User: The target is a calponin-homology (CH) domain-containing protein from Rotaria sordida, and the binder is a nanobody.

Target sequence: MAQLGPSYGSLLANQRKIAAKRDPNLDREVQEWIEAIIGEKFPDIPYEDAIKDGVILCKLMNKLQPNAIPKYATSGGSFKLRENISLFQNAARDYGIAEAELFQSIDLFEKRNIPQVTRCLFAVAREARKHKFNGPLLASTMSQANTRESVGGK

Starting nanobody: QVQLAETGGGLVQPGGARTLSCAASESIAVPVAMGWYRQAPGKPRELVAEITSRGETYYGDSLKGRFTISRDNAANTVNLQMNNLAPEDTALYYCNAAYVAGRGFRDYWGQGTQVTVSS

The two are predicted to dock like this:
């Protein structure tokens, strides 16, 4: 009960709405794509925990654009690992990801909005096609782009 | 501007216990993480403990389960219970608080409070 504060009920309702948007199939698809690009399997823990420290995401960006993130932490306290998430966000922005498709660092660090993190990774995959990345393709890239653009205007 | 007020440092006997406390000043925002780092002379600053606004805890590898962090979000206060203190725990202990800033975080640091185990 230590985290009960003002607006607790509103926070719970918001977290339920976000959880309802979570699609494990999309998470798995993007995980497999990242693994193919970086040449490493995620550790045997939940997807959101595997990417939480930002190490895998920084490796991804460096494969898509060599030297995009010259230095990032691979160990240390959570302060240094939180910085990795910010480094990823900056590299993604420089790669061409629109602000609306980025996530807030806390969305990943505190697992407040994993669907938005996964949506951002699909956007990175679409942007890789525009950059003519010569490597593995995300199977849902074109259908995710259409699904994303279907907000009210199908 | 956030300021961090650390208390609880001082001289302690080997095997003793001590509680450090840190309060974040005059902030309407709840920090997303608060914690403690320490630095002994000639050594790099190292993580002691951190707790998030959601209650997740992180501890430095060298602590061997002797330290416990707790947090009161209503008062923006974090406490570090240190047990079975030894001379190697002698260090300047810094409070840290992280706040959301844009898409990332902004970290604030206290001035540090000295803990000295009888040497």
């Amino acid at each position: 009960m230590a985290q009960l504060g003002p607006s607790y009920g509103s926070l719970l309702a918001n977290q339920r709405k976000i959880a309802a948007k979570r699609d494990p199939n999309l998470d798995r698809e993007v995980q497999e794509w990242i693994e193919a690009i970086i040449g490493e399997k995620f550790p045997d823990i939940p997807y959101e925990d595997a990417i939480k420290d930002g190490v895998i995401l920084c490796k991804l960006m460096n494969k898509l654009q060599p030297n995009a993130i010259p230095k990032y932490a691979t160990s240390g306290g959570s302060f240094k690992l939180r910085e990795n998430i910010s480094l990823f966000q900056n590299a993604a922005r420089d790669y061409g990801i629109a602000e609306a498709e980025l996530f807030q660092s806390i969305d990943l660090f505190e697992k407040r909005n994993i669907p938005q993190v996964t949506r951002c990774l699909f956007a990175v995959a679409r942007e890789a096609r525009k950059h003519k990345f010569n490597g593995p393709l995300l199977a849902s890239t074109m259908s995710q782009a259409n699904t994303r653009e279907s907000v009210g205007g199908k | 501007q956030v300021q961090l007020a650390e208390t609880g440092g001082g001289l302690v006997q080997p095997g003793g216990a001590r509680t450090l406390s840190c309060a974040a000043s005059e902030s309407i925002a709840v920090p997303v993480a608060m914690g403690w780092y320490r630095q002994a002379p000639g050594k790099p600053r190292e993580l002691v403990a951190e707790i998030t606004s959601r209650g997740e805890t992180y501890y430095g590898d060298s602590l061997k389960g002797r330290f416990t962090i707790s947090r009161d979000n209503a008062a923006n206060t974090v406490n570090l219970q240190m047990n079975n203190l030894a001379p190697e725990d002698t260090a300047l202990y810094y409070c840290n608080a992280a706040y959301v800033a844009g898409r990332g975080f902004r970290d604030y640091w206290g001035q540090g409070t000295q803990v000295t185990v009888s040497s």

How does the starting design sit?

Model: It lies across a mostly helical surface. CDR3 places Phe105 against the target's Arg82, Ser105, Ile106 and Phe109, while Asp107 and Arg103 form salt bridges with target Arg82 and Glu99. CDR2 reaches target Lys52, Ser78, Arg82 and Glu110, and framework residues Tyr37 and Trp109 rest on target Phe79. Numbering is sequential along each chain, without an antibody scheme.

Every structure and effect here is computed, with no experimental confirmation. Each mutant is compared with its parent, the best design up to that point.

User: Is Arg54→Gln in CDR2 predicted to be a stronger binder, a weaker binder or no change?

Model: A stronger binder, by prediction, and it becomes the parent. Arg54 lies against target Glu110 and hydrogen-bonds to its backbone, whereas Gln keeps only the packing. Losing a bond doesn't explain a gain, but a neutral side chain may be more comfortable near the target's positive Lys111 and Arg112.

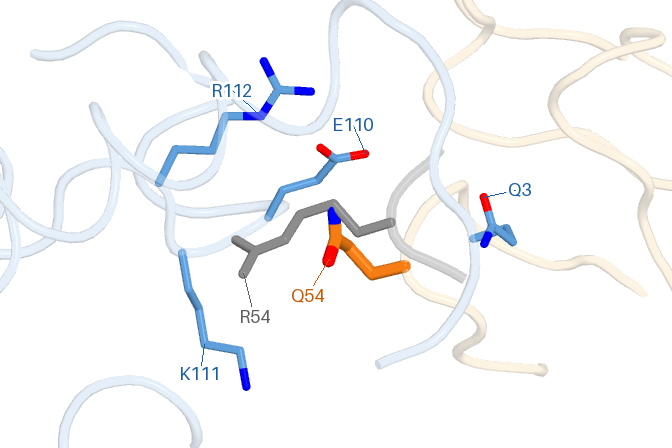
Arg54→Gln near target Glu110, Lys111 and Arg112, with the old side chain gray, the new one orange and target residues blue. In every panel, a dashed line is a polar contact in that particular model; a bond that most other predictions lack is treated as absent in the text.

User: How does Val100→Ser in CDR3 compare with the parent?

Model: It probably outperforms it in the model, and is carried forward. Val100 touches target Ile106, while Ser instead hydrogen-bonds to target Ser105. The backbone pairing with Ser105 also shifts from binder Arg103 to Gly102, and Arg103's backbone bonds to target Gln89. A small hydroxyl side chain seems to help the loop settle.

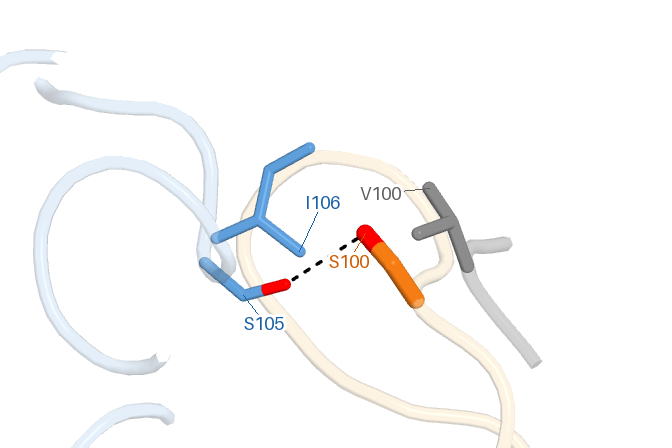
Val100→Ser beside target Ser105 and Ile106.

User: With Glu50→Tyr in CDR2, does the binder hold on any differently?

Model: Yes, it is predicted to lose much of its hold, and no reliable pose emerges. Glu50 hydrogen-bonds to target Ser78 and the Phe79 backbone, and pairs with Arg82. A bulky, uncharged ring probably fits this polar spot poorly.

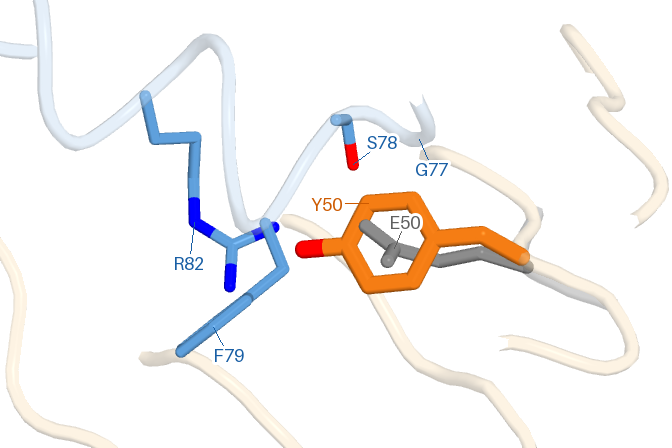
Glu50→Tyr overlaid on the parent's pose, with target Ser78, Phe79 and Arg82.

User: Would one expect Val32→Leu, Ser100→Thr and Phe105→Gly together to bind less well?

Model: Yes, far weaker binding is expected, and the placement is uncertain. In the parent, CDR1's Val32 touches target Phe109, Ser100 bonds to target Ser105, and Phe105 nestles among target Arg82, Ile85, Ser105 and Phe109. Removing that ring would leave a sizeable hollow, though its effect can't be separated from the others.

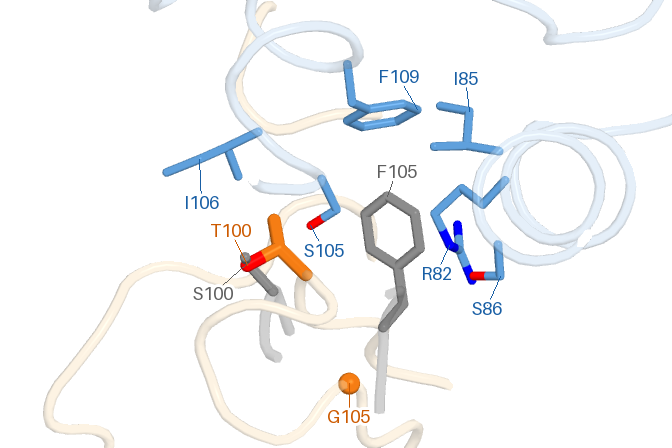
Phe105→Gly and Ser100→Thr overlaid on the parent's pose, near target Arg82, Ile85, Ser105 and Phe109.

User: Better, worse or a tie for Val32→Ile, Glu50→Ser and Tyr58→Leu?

Model: Much worse in the prediction, with no dependable arrangement of the chains. Ser is probably too short for Glu50's hydrogen bonds, Leu replaces a CDR2 ring lying on target Gly77 and Ser78, and Ile adds bulk against target Phe109. Any of these could contribute.

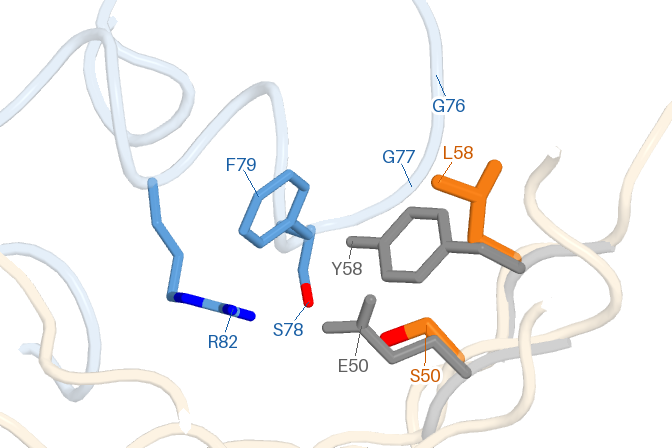
Glu50→Ser and Tyr58→Leu overlaid on the parent's pose, near target Gly77, Ser78 and Arg82.

User: If Val32→Thr, Ala33→Thr and Ser100→Met go in, is the complex more or less stable?

Model: Far less stable, as modelled, and it has no clear pose. Met cannot supply the hydroxyl that bonds to target Ser105. In CDR1, Thr32 brings polarity to target Phe109, and Thr33 enlarges a residue that only grazes target Arg82. Their separate effects are unknown.

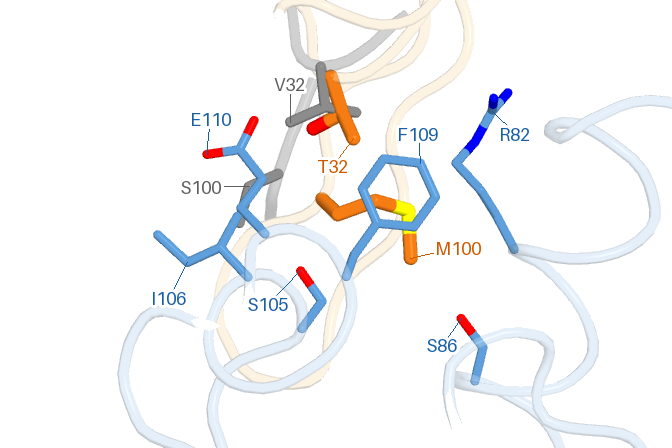
Ser100→Met and Val32→Thr overlaid on the parent's pose, near target Ser105, Ile106 and Phe109.

User: Where does Ser53→Thr with Gly104→Leu fall: stronger, weaker or unchanged?

Model: Stronger, by prediction, and both substitutions join the parent. In CDR3, Leu104 keeps glycine's backbone hydrogen bond to target Ser105 and adds a side chain against Ser86. In CDR2, Thr53 only brushes target Glu110, where Ser made a hydrogen bond. The added packing is a plausible source of the gain, but neither change is tested alone.

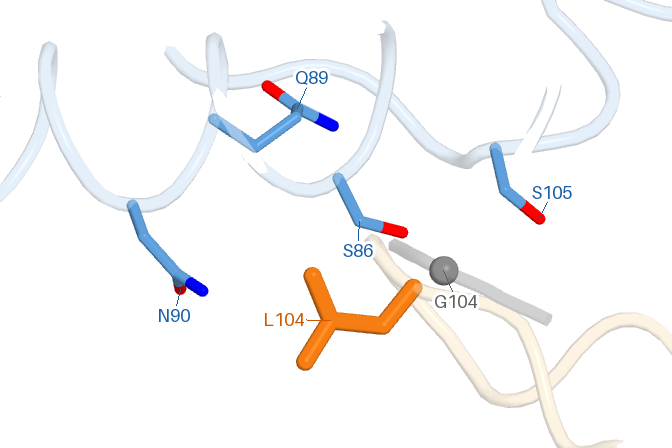
Gly104→Leu with target Ser86, Gln89, Asn90 and Ser105.

User: How do Gln54→Arg, Ala98→Gly and Arg106→Lys measure up?

Model: The mutant probably falls far short of the parent, and the model cannot place it with confidence. It restores a positive charge near target Glu110 and removes the CDR3 methyl group resting on target Arg82. Binder Arg106 has no lasting target contact to lose. This mutant alone can't show which change matters.

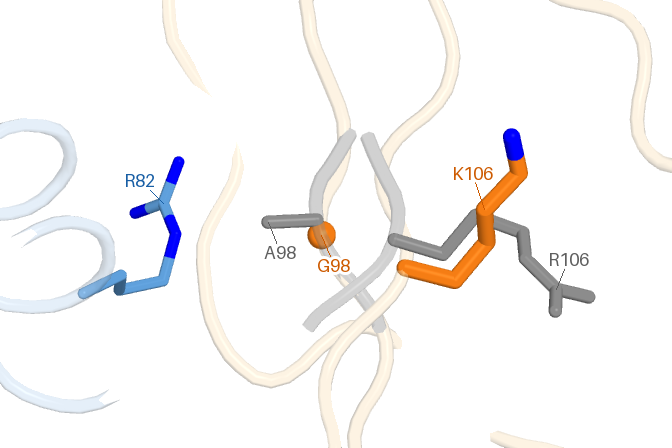
Arg106→Lys and Ala98→Gly overlaid on the parent's pose, with target Arg82.

User: Does Gln54→Arg by itself change the binder's hold?

Model: Yes, the predicted hold is much weaker, so this substitution could account for the previous result. Gln54 only skims target Glu110, while Arg regains the bond to its backbone, and binder Tyr58 comes away from target Gly77 and Ser78. An extra hydrogen bond need not mean a better interface.

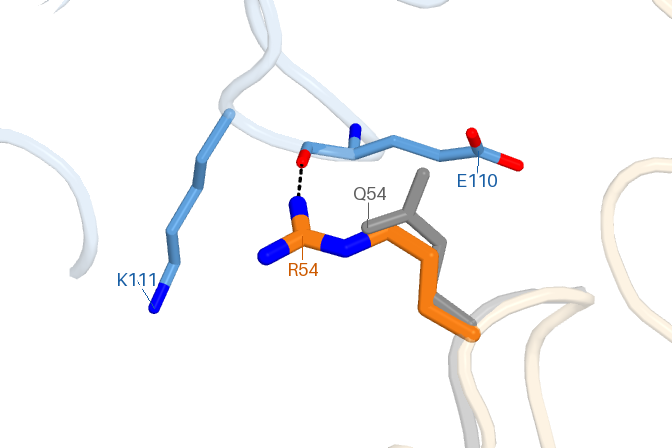
Gln54→Arg near target Glu110 and Lys111, with the parent overlaid on the mutant's pose.

User: Should Ala29→Pro in CDR1 be expected to bind less well?

Model: No, comparable binding is expected, and the parent keeps Ala. Neither residue makes steady contact with the target, and the loop appears to tolerate proline's rigidity.

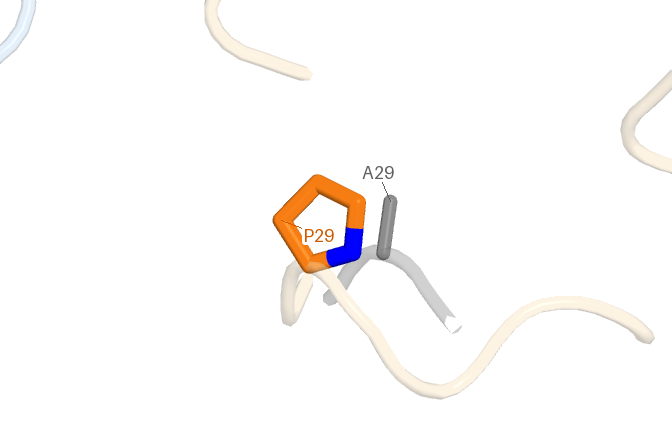
Ala29→Pro, with no target residue close enough to be drawn.

User: Is Ser100→Leu better, worse or a tie?

Model: Worse, by a large predicted margin. Leu trades the hydrogen bond to target Ser105 for contact with Ile106, much as the original Val had. Binder Gly102 loses its backbone pairing with Ser105, and Val32 leaves target Phe109. This suggests that position 100 does more by setting the loop than by offering hydrophobic surface.

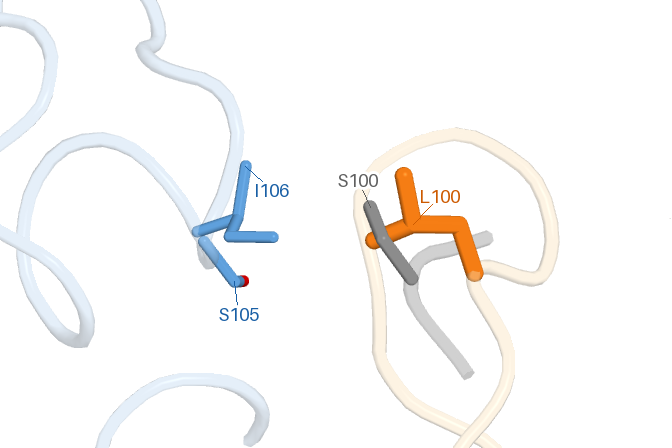
Ser100→Leu beside target Ser105 and Ile106.

User: Would Phe105→Tyr make the complex more or less stable?

Model: Much less stable in the model, with no trustworthy pose. The only addition is a hydroxyl, on a ring surrounded by target Arg82, Ile85, Ser105 and Phe109. That site probably lacks either room or a hydrogen-bond partner for it.

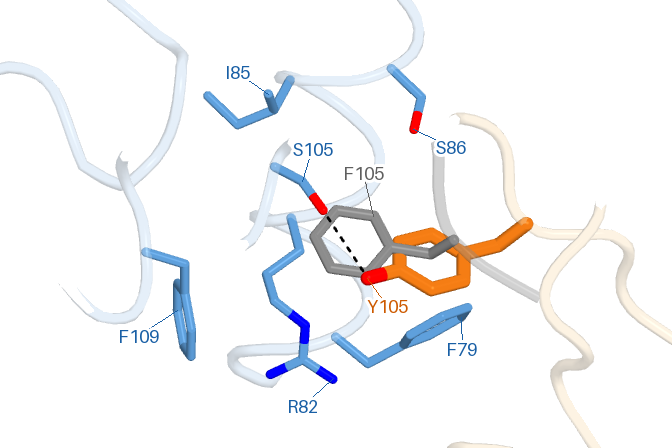
Phe105→Tyr among target Arg82, Ile85, Ser105 and Phe109.

User: Are Tyr58→Pro, Ala98→Gly and Arg106→Lys predicted to give a stronger binder, a weaker one or no change?

Model: A stronger predicted binder, which becomes the parent. Pro58 gives up tyrosine's contacts with target Gly77 and Ser78, while framework Tyr37 now meets Gly77 and hydrogen-bonds to the backbone of Ser78 and Phe79. Gly98 only grazes target Arg82, Lys106 stays clear of the target, and binder Glu50 loses its salt bridge to Arg82. The framework may be seating more closely, though no single substitution can take the credit.

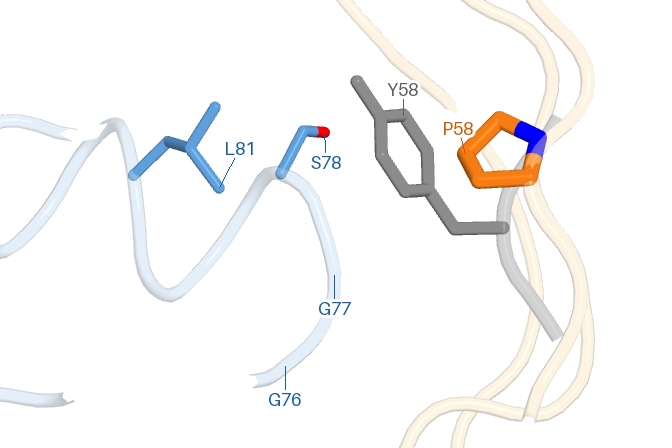
Tyr58→Pro near target Gly76, Gly77, Ser78 and Leu81.

User: How does the mutant with Ala33→Gly, Asn96→Arg and Gly102→Tyr compare?

Model: It probably underperforms the parent badly, and its modelled position is unresolved. Asn96 in CDR3 hydrogen-bonds to target Arg82, so Arg would bring like charges together. Tyr may hinder the backbone shape that lets Gly102 pair with target Ser105, and Gly33 gives up light contact with target Ser78 and Arg82. The cause could be any or all of these.

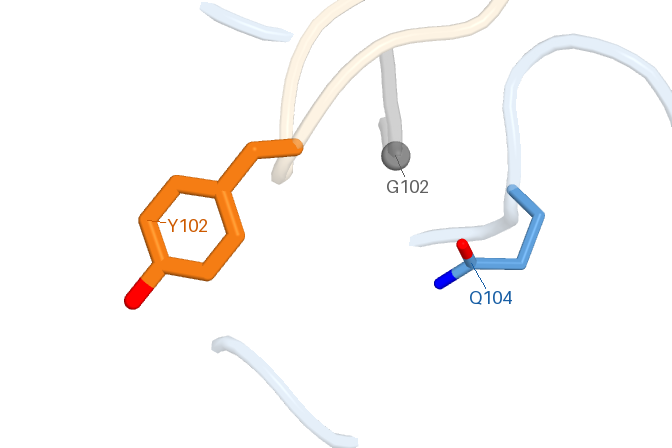
Gly102→Tyr overlaid on the parent's pose, with target Gln104.

User: Does the binder hold on differently with Leu104→Val?

Model: Yes, it is predicted to lose a great deal of grip, without a convincing pose. Leu104 lies on target Ser86 and bonds through its backbone to Ser105. Since glycine made that bond too, smaller size alone is an unlikely explanation. Valine's branching next to the backbone may distort the loop.

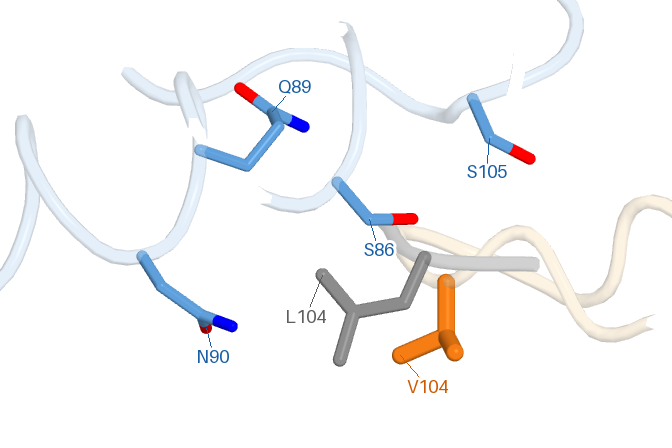
Leu104→Val overlaid on the parent's pose, near target Ser86, Gln89 and Ser105.

User: Is the mutant with Glu56→Tyr, Asn96→Gly and Ser100→Trp expected to bind less well?

Model: Yes, far weaker binding is predicted, with no settled pose. The mutant removes the side chains behind CDR2's salt bridge to target Lys52 and CDR3's hydrogen bonds to target Arg82 and Ser105. The bulky Trp fits the pattern at position 100, but isn't isolated here.

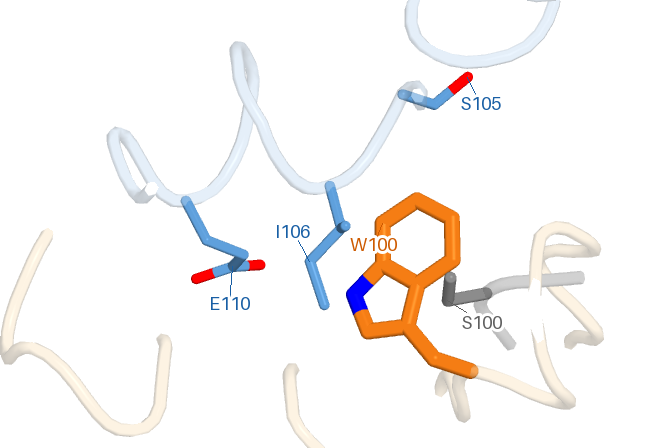
Ser100→Trp near target Ser105, Ile106 and Glu110.

User: Better, worse or a tie for Val32→Pro, Gly98→Arg and Leu104→Tyr?

Model: Far worse as computed, and the placement is unreliable. Pro could reshape CDR1 where it meets target Phe109, Arg98 puts a positive charge by target Arg82, and Tyr104 may crowd target Ser86. The blame can't be divided among them.

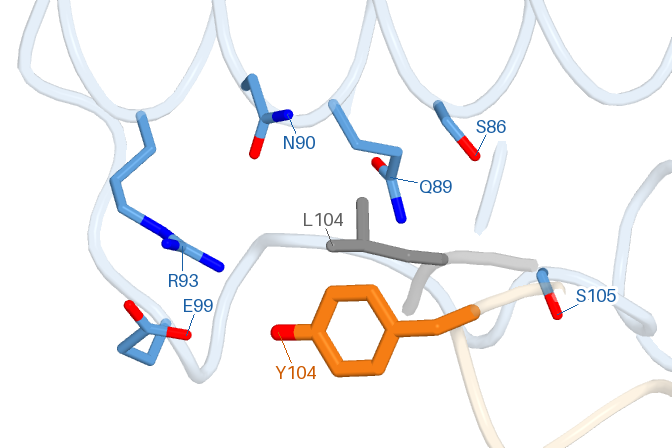
Leu104→Tyr overlaid on the parent's pose, near target Ser86, Gln89 and Asn90.

User: Which design comes out best overall?

Model: The one carrying Ser53→Thr, Arg54→Gln, Tyr58→Pro, Ala98→Gly, Val100→Ser, Gly104→Leu and Arg106→Lys. It is predicted to bind far better than the start, with a confidently modelled interface.

Final sequence: QVQLAETGGGLVQPGGARTLSCAASESIAVPVAMGWYRQAPGKPRELVAEITTQGETPYGDSLKGRFTISRDNAANTVNLQMNNLAPEDTALYYCNAGYSAGRLFKDYWGQGTQVTVSS

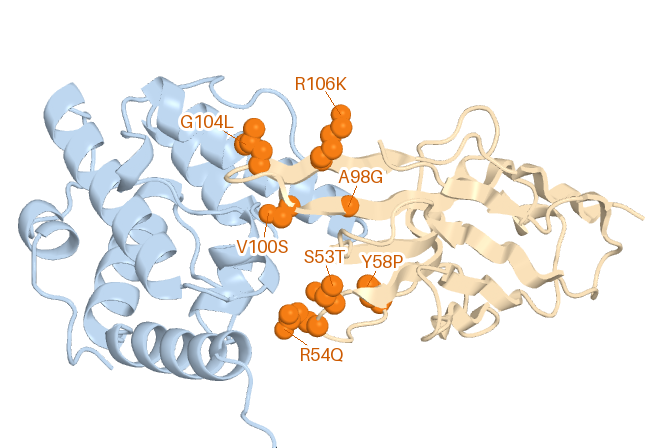
The final complex, with the target pale blue, the binder pale orange and side chains that differ from the start as orange spheres.

User: What does this target want from a binder?

Model: The predictions favor a closely fitted CDR3, with Phe at 105 against target Arg82, Ile85 and Phe109, a small hydroxyl at 100 for target Ser105, and Leu at 104 over target Ser86. The backbone of binder Gly102 and Leu104 also bonds to target Ser105.

Around that core, the favored design keeps Glu50 on target Ser78, neutral Gln54 by target Glu110, and aromatic Tyr37 and Trp109 on target Phe79. Binder Asn96 and Asp107 engage target Arg82, while Glu56 and Arg103 pair with target Lys52 and Glu99, though none of these is tested singly.

The predictions argue against Arg at binder position 54, Tyr at 50 or 105, Val at 104 and hydrophobic side chains at 100. Extra positive charge near target Arg82 also looks unfavorable, but that evidence comes only from combined substitutions.